# Fitting a minibinder to a DUF4158 domain-containing protein

The binder covers a surface of helices and connecting loops, where a patch of aromatic and aliphatic side chains is accompanied by several glutamates and an arginine. This surface belongs to the target, a DUF4158 domain-containing protein from Actinomycetes, whose sequence here may represent a single domain. All structures and binding effects described below are computed rather than measured.

Target sequence: MAQEYLSAAQGDRYGRFVADPTPEELEKFFFLDAAALKEARDKRRFHNRLGWSIQWGTVRMLGTFLTDSGPADVPQVVVEYVAEQLGIADVSVAKLYGDRPQTPYEHASKIRTMLGYREFSAAEDEVAAFIASRVRKSRDSRRELFDRAVLWLIEHRVLLPGITTLSRLVTGGLFAGRRTPLRRWS

Starting binder, 67 residues: MDPRLRALMQRLYEAVARDDLEGQRAALREVARLEVELRAAGRVTPESEQKFRLARAMYERVEEELR

This is the structural model for those sequences.
């Protein structure tokens, strides 16, 4: 049985914005709660307040930080939604985020600690167990299992691994669980 | 977008920039009143809908902080 192959477009979507977030997604992931607002306002420069806050929401929605992509990958509606909450009139300052290259990585590290995110290796057995349980209980396709695993990781505050790492885990769980599809009772 | 909503949102952003919770609350109350008016008149646009949604969330946050 061949492993379901992710298309180039699916690979480009993993851990990235594929469309403008809906109003509900903006409110769920990018509305700064009191703790986040306090942390954002602690930054001296406006572009750092904005950049930190966007990263805070991005990891919560996507399960990964966009430290390598820069602000060009962030939808304008996200930048504007966050800037309004911070009282930043000139959203073009977002382009200055990363003028000191270390800053986005320092922010990602602080957000990870603040929100209790774990590296994938710390939760690999847990998500593998989730996958195995789904395989036993449903007829999800490989794509559906992969998508459920992504959501599981995001819900449990686990940073997304490389896409091939997760794909292999899903396929391994599928093979193990479905080698004997007629192994029902009797 | 209604010019009154634009002016109120600008006033709100300036109060946020000053960390002025009472100024934020005052502006947000006026946004809420304008929302009622524009909905009754059938004049809510998608852009203004997003502003009203954000304003309601900010109002709840400001009210909680002022208690």
């Amino acid at each position: 049985m061949a492993q379901e192959y992710l298309s180039a477009a699916q690979g480009d979507r993993y851990g990235r914005f594929v469309a403008d977030p809906t109003p509900e997604e903006l409110e769920k992931f990018f509305f700064l709660d009191a703790a986040a607002l306090k942390e954002a306002r602690d930054k001296r420069r406006f572009h750092n307040r904005l950049g930190w806050s966007i990263q805070w929401g991005t990891v919560r929605m996507l399960g990964t930080f966009l430290t390598d992509s820069g602000p060009a990958d962030v939808p304008q509606v996200v930048v504007e939604y966050v800037a309004e909450q911070l009282g930043i009139a000139d959203v073009s300052v977002a382009k200055l985020y990363g003028d000191r290259p270390q800053t986005p990585y320092e922010h990602a590290s602080k957000i990870r600690t603040m929100l209790g995110y774990r590296e994938f290796s710390a939760a690999e057995d847990e998500v593998a167990a989730f996958i195995a349980s789904r395989v036993r209980k449903s007829r999800d396709s490989r794509r559906e299992l992969f998508d459920r695993a992504v959501l599981w990781l995001i819900e449990h505050r686990v940073l997304l691994p490389g896409i091939t790492t997760l794909s292999r885990l899903v396929t391994g769980g599928l093979f193990a669980g479905r080698r004997t599809p007629l192994r029902r009772w009797s | 977008m209604d010019p009154r909503l634009r002016a109120l949102m600008q006033r709100l952003y300036e109060a946020v920039a000053r960390d002025d919770l009472e100024g934020q609350r005052a502006a947000l109350r006026e946004v809420a009143r304008l929302e009622v008016e524009l909905r009754a008149a059938g004049r809510v646009t998608p852009e203004s809908e997003q502003k009203f949604r954000l304003a309601r969330a900010m109002y709840e946050r400001v009210e909680e902080e002022l208690r």

Helix 3 of the binder lays Leu54, Ala57, Met58 and Arg61 against target Phe31, while helix 1 brings Tyr13 and Val16 to the target stretch from Glu84 to Gly87. Each round alters the best binder so far, the incumbent, and is judged against it.

## Helix 3 around target Phe31

Round 1 tries Leu54→Pro. The leucine rests against target Phe31, Tyr81, Glu84 and Gln85. The Leu54→Pro variant is predicted to bind much less strongly, so the incumbent stays. No reliable binding arrangement emerges for it. Proline lacks both leucine's reach and the backbone NH that a helix uses for hydrogen bonding, so it may cost packing and distort helix 3 at once.

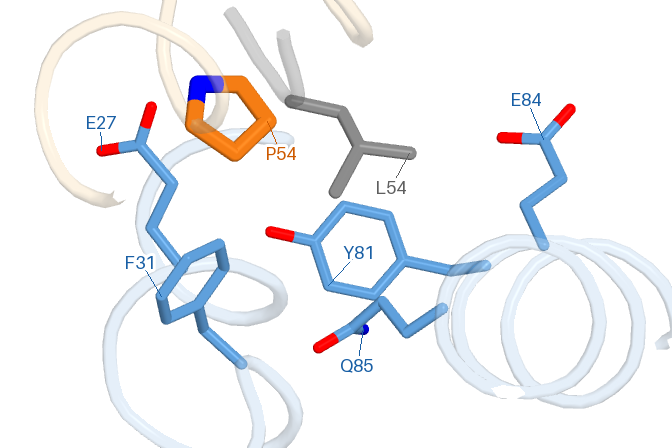
Binder Leu54→Pro, with the old side chain in gray, the new one in orange, and target residues including Phe31, Tyr81, Glu84 and Gln85 in blue. Dashes in these pictures mark polar contacts in a single prediction; the text counts only contacts that most of the models share.

Round 2 makes the change Arg61→Ser. The arginine lies against target Phe31 and Leu37 and forms a hydrogen bond to the backbone of Leu32. With Arg61→Ser, the predicted hold on the target loosens sharply, and the arginine is kept. The variant cannot be placed with confidence. Serine is presumably too short to supply either the packing or the hydrogen bond.

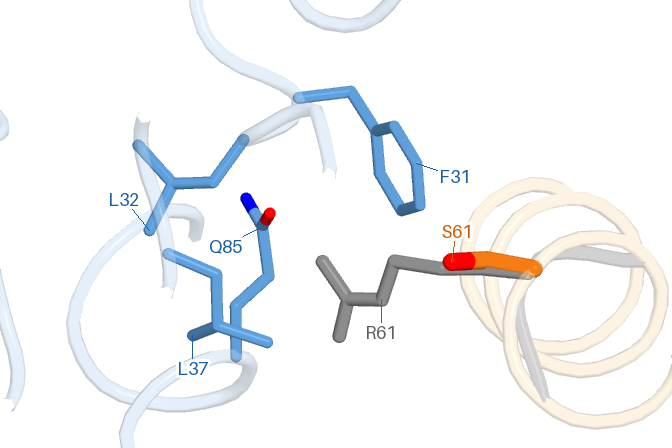
Binder Arg61→Ser, laid onto the incumbent's pose, with target Phe31, Leu32, Leu37 and Gln85.

Round 3 combines Ala17→His/Leu54→Arg. The alanine, on helix 1, only grazes target Arg41 and Gly87, while the leucine sits against target Phe31, Tyr81 and their neighbors. The prediction is a large impairment, and the pair is dropped. The modelled complex is too uncertain to yield contacts. Putting a charge against aromatic surface may be costly, but the histidine could share the blame.

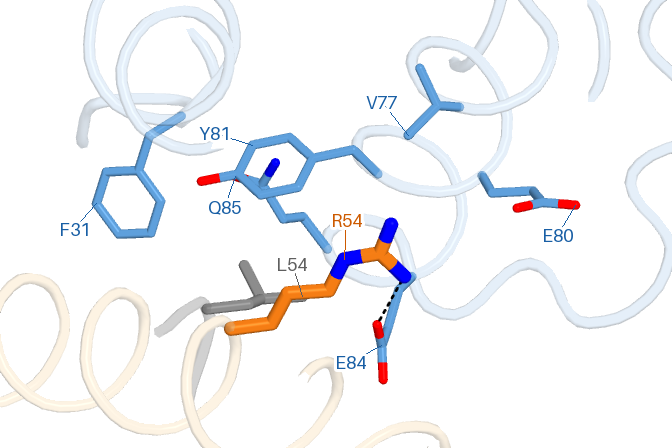
Binder Leu54→Arg among target residues including Phe31, Tyr81, Glu84 and Gln85.

## The charged side chains of the binding face

Round 4 tests Asp19→Trp in a binder loop, where the aspartate leans on target Arg41 and forms a salt bridge with it. The Asp19→Trp variant is expected to bind about as strongly, and the incumbent stands. Tryptophan still meets Arg41, but the salt bridge goes, as does the backbone hydrogen bond from binder Val16 to that arginine. Either these polar links contribute little or the ring makes up for them.

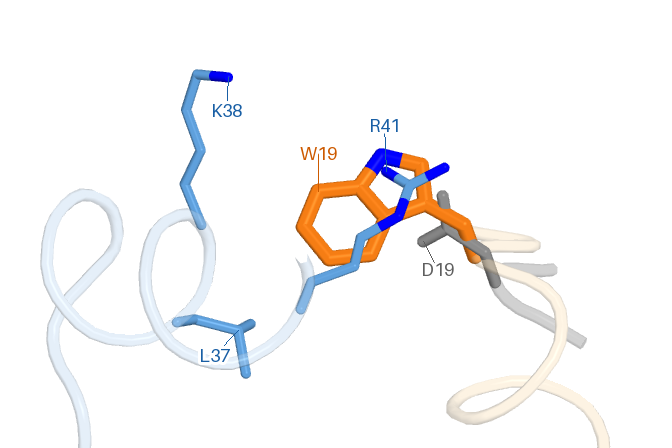
Binder Asp19→Trp beside target Leu37, Lys38 and Arg41.

Round 5 brings Glu65→Tyr near the end of helix 3, where the glutamate just brushes target Ala34. With Glu65→Tyr, the hold on the target is predicted to loosen, and the change is set aside. Tyrosine finds no lasting partner, and binder Asp19 stops packing against target Arg41. These contacts do not clearly explain the loss.

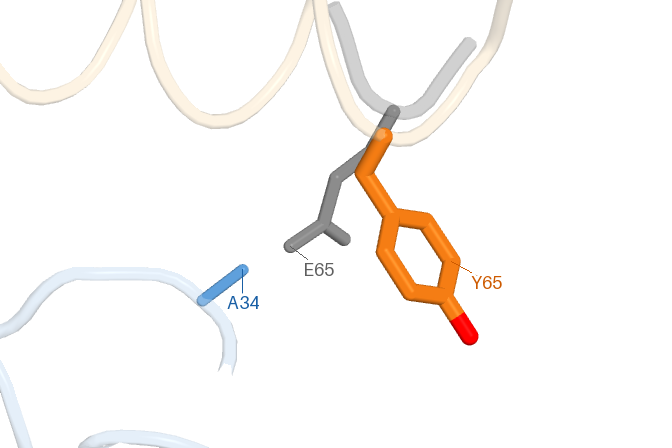
Binder Glu65→Tyr with target Ala34.

Round 6 tries Arg53→Phe. This helix 3 arginine touches target Pro23 and forms a salt bridge with Glu27. The computed result is a severe impairment, so arginine remains. The variant has no dependable position on the target. A plausible reading is that a bulky, uncharged ring gives up the charge pairing and offers the nearby glutamates nothing in return.

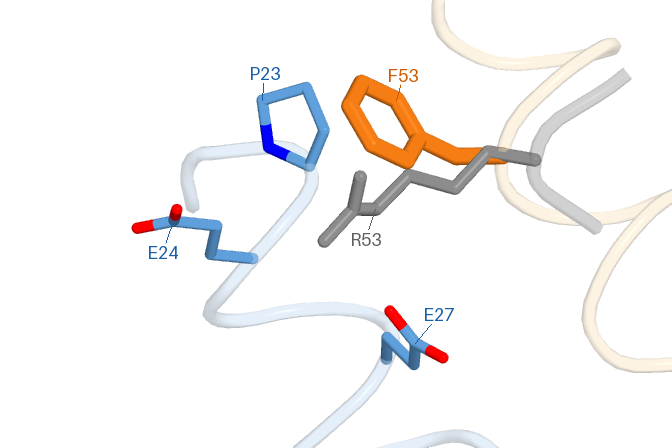
Binder Arg53→Phe near target Pro23, Glu24 and Glu27.

Round 7 makes the change Lys51→Thr. The lysine lies along target Glu84 and pairs with its charge. The Lys51→Thr variant is predicted to bind far less strongly and is discarded. Threonine makes no consistent contact, and target Arg41 loses both its hydrogen bond with binder Val16 and its packing with binder Asp19. The missing salt bridge is a likely cause, perhaps compounded by threonine's low preference for helices.

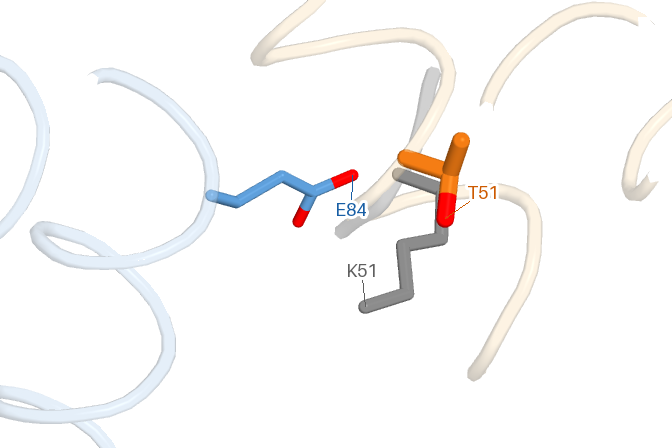
Binder Lys51→Thr with target Glu84.

Round 8 tests Arg53→Lys, returning to the arginine that meets target Pro23 and Glu27. With Arg53→Lys, the computed hold loosens, and the incumbent is retained. Lysine rests against Glu27 and preserves the salt bridge, but it no longer packs against Pro23. Charge alone therefore seems not to reproduce what arginine's longer, flat-ended side chain provides.

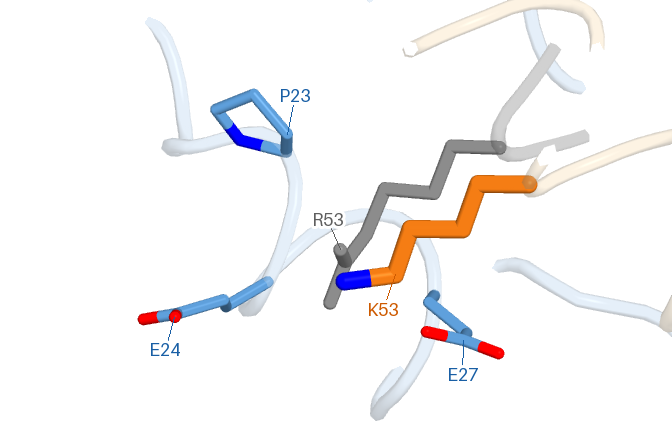
Binder Arg53→Lys near target Pro23, Glu24 and Glu27.

Round 9 tries Arg61→Trp, replacing the side chain that spans target Phe31, Leu37 and the Leu32 backbone. The predicted result is a large impairment, and Arg61 stays. No trustworthy complex is obtained. Since both small serine and bulky tryptophan fare badly, the position appears to favor a long, flexible side chain with a hydrogen bond donor at its tip.

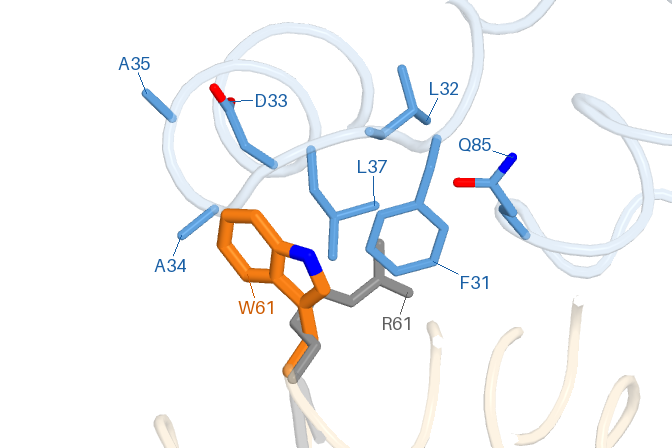
Binder Arg61→Trp, laid onto the incumbent's pose, with target residues including Phe31, Leu32 and Leu37.

## Packing around target Tyr81 and Leu86

Round 10 pairs Asp19→Glu/Gln50→Leu. The aspartate has its salt bridge to target Arg41, while the glutamine, on helix 3, scarcely reaches target Pro23. The Asp19→Glu/Gln50→Leu variant is predicted to bind more strongly, and it becomes the incumbent.

Leu50 settles against target Pro23, Leu26 and Tyr81. Glu19 touches target Arg41 without a salt bridge, and binder Val16 loses its backbone hydrogen bond to that residue. Burial of nonpolar surface by leucine is an attractive explanation, although this round cannot separate the two changes.

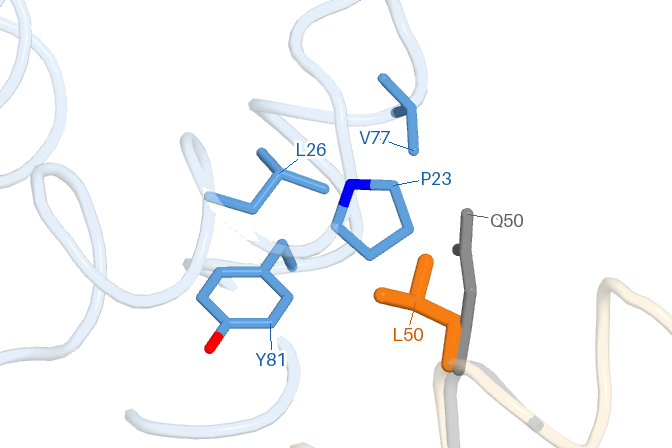
Binder Gln50→Leu with target Pro23, Leu26, Val77 and Tyr81.

Round 11 makes the change Val16→Ile on helix 1, where valine contacts target Leu86 and Gly87. With Val16→Ile, the predicted hold tightens, and the change is carried forward. Isoleucine keeps the same partners, and binder Met58 now reaches target Gln85. The extra carbon may fill the space more snugly while preserving the branched, nonpolar character of the position.

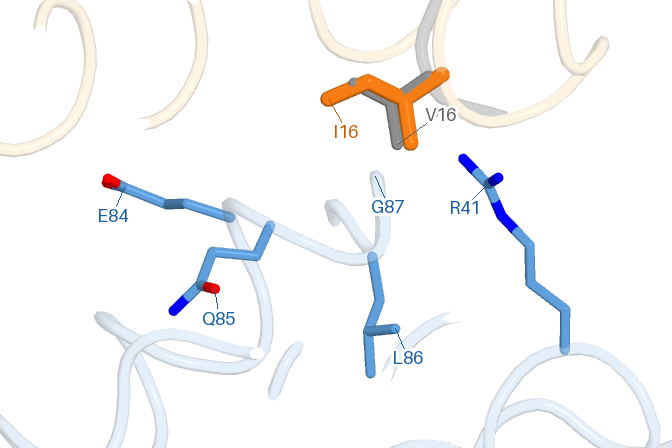
Binder Val16→Ile beside target Arg41, Glu84, Gln85, Leu86 and Gly87.

Round 12 tests Leu54→Phe at the leucine bordered by target Phe31, Tyr81, Glu84 and Gln85. The modelled effect is an impairment, and leucine is kept. Phenylalanine loses Phe31 but retains the other partners. Binder Arg61 gains a hydrogen bond to target Gln85, yet binder Leu50 parts from target Leu26 and Tyr81, and binder Tyr13 from target Gly87. The larger ring seems to disturb its neighbors, suggesting that shape matters here as well as hydrophobicity.

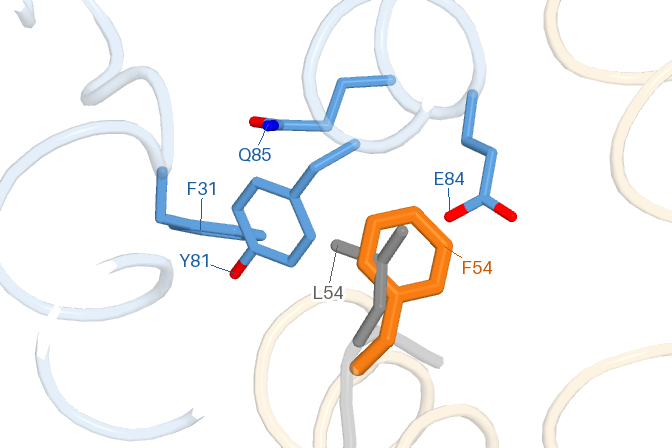
Binder Leu54→Phe among target Phe31, Tyr81, Glu84 and Gln85.

Round 13 tries Leu50→Ser, replacing the side chain that covers target Pro23, Leu26 and Tyr81. The Leu50→Ser variant is expected to bind less strongly, so Leu50 remains. Serine has no stable contact with the target. Binder Arg53 also loses a salt bridge that it makes to target Glu24 in the incumbent, while binder Tyr13 and Met58 leave target Gly87 and Gln85, respectively. Because Glu19 is held constant, this comparison supports a contribution from the leucine itself, most likely through nonpolar packing.

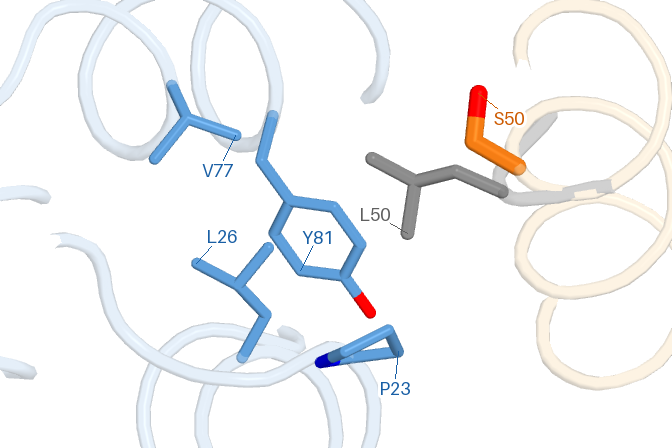
Binder Leu50→Ser with target Pro23, Leu26, Val77 and Tyr81.

## The flanks of the aromatic patch

Round 14 combines Arg53→Pro/Glu65→Phe. In the incumbent, the arginine touches target Pro23 and pairs with Glu24 and Glu27, while the glutamate only skims target Leu37. The pair is predicted to be a wash, and neither change is adopted.

Pro53 makes no persistent contact, whereas Phe65 lies against target Ala34 and Leu37. Binder Met9 picks up target Glu84, and binder Leu50 loses target Tyr81. The new nonpolar packing may offset the lost salt bridges, but neither change is tested alone. The contacts leave unexplained why a helical position sensitive to phenylalanine and lysine tolerates proline here.

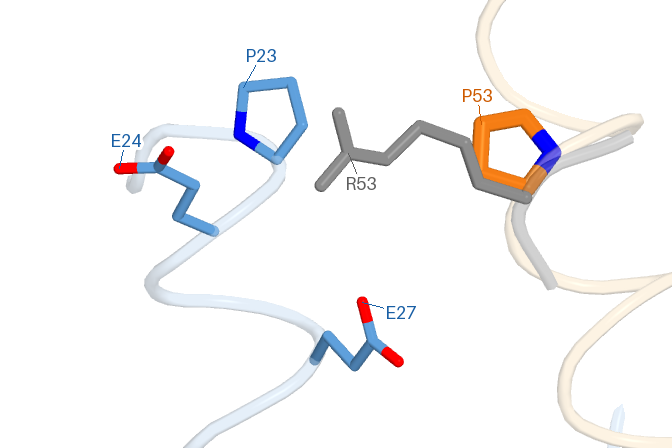
Binder Arg53→Pro near target Pro23, Glu24 and Glu27.

Round 15 makes the change Tyr13→Val on helix 1. The tyrosine forms a hydrogen bond with target Glu84 and rests against both Glu84 and Gly87. With Tyr13→Val, the hold on the target is expected to tighten, and the variant becomes the incumbent.

Valine gives up the hydrogen bond but keeps both packing partners and adds target Ala89. Binder Ala17 now packs against target Gly87, and binder Lys51 against target Glu84. A smaller side chain may let helix 1 sit closer to the target loop, outweighing a hydrogen bond that water could replace.

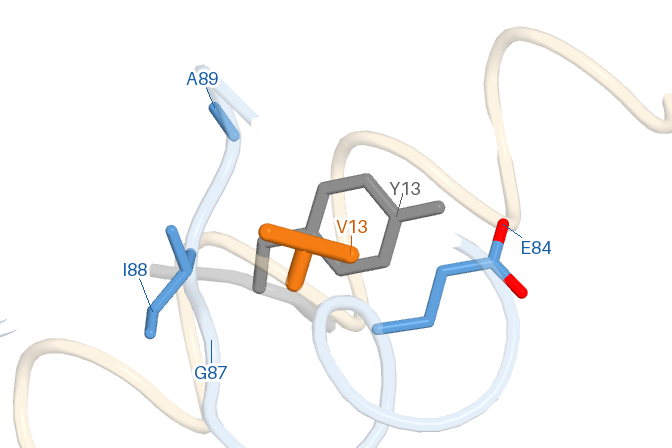
Binder Tyr13→Val with target Glu84, Gly87, Ile88 and Ala89.

## The interface as a whole

The best design overall carries Tyr13→Val/Val16→Ile/Asp19→Glu/Gln50→Leu. It is predicted to bind far better than the starting design, and its interface is modelled with confidence.

Final binder: MDPRLRALMQRLVEAIAREDLEGQRAALREVARLEVELRAAGRVTPESELKFRLARAMYERVEEELR

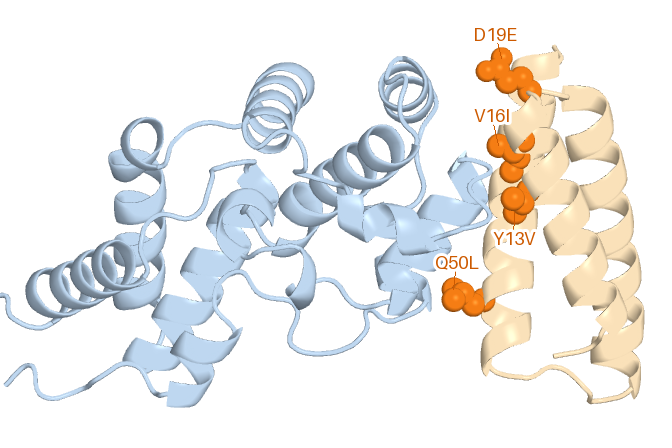
The whole final complex, with the target in pale blue, the binder in pale orange and the side chains that differ from the start as orange spheres.

On helix 3, the predictions favor medium-sized nonpolar side chains over the target's hydrophobic patch. Binder Leu50 covers target Pro23, Leu26 and Tyr81, and binder Leu54 meets target Phe31, Tyr81 and Gln85. Binder Ala57 and Met58 also lie against Phe31, though neither is varied. Around this core, long basic side chains are preferred: Lys51 for target Glu84, Arg53 for target Pro23, Glu24 and Glu27, and Arg61 for target Phe31, Leu37 and the Leu32 backbone.

On helix 1, the predictions favor branched aliphatic residues, Val13 and Ile16, against the target stretch from Glu84 to Ala89. Binder loop position 19 appears tolerant, and its salt bridge to target Arg41 seems dispensable.

The predictions argue against proline, an aromatic ring or possibly a charge at binder position 54, short polar residues at 50, 51 and 61, tryptophan at 61, and tyrosine at 65. They also disfavor phenylalanine or lysine at 53, where giving up arginine breaks even only with proline accompanied by Phe65.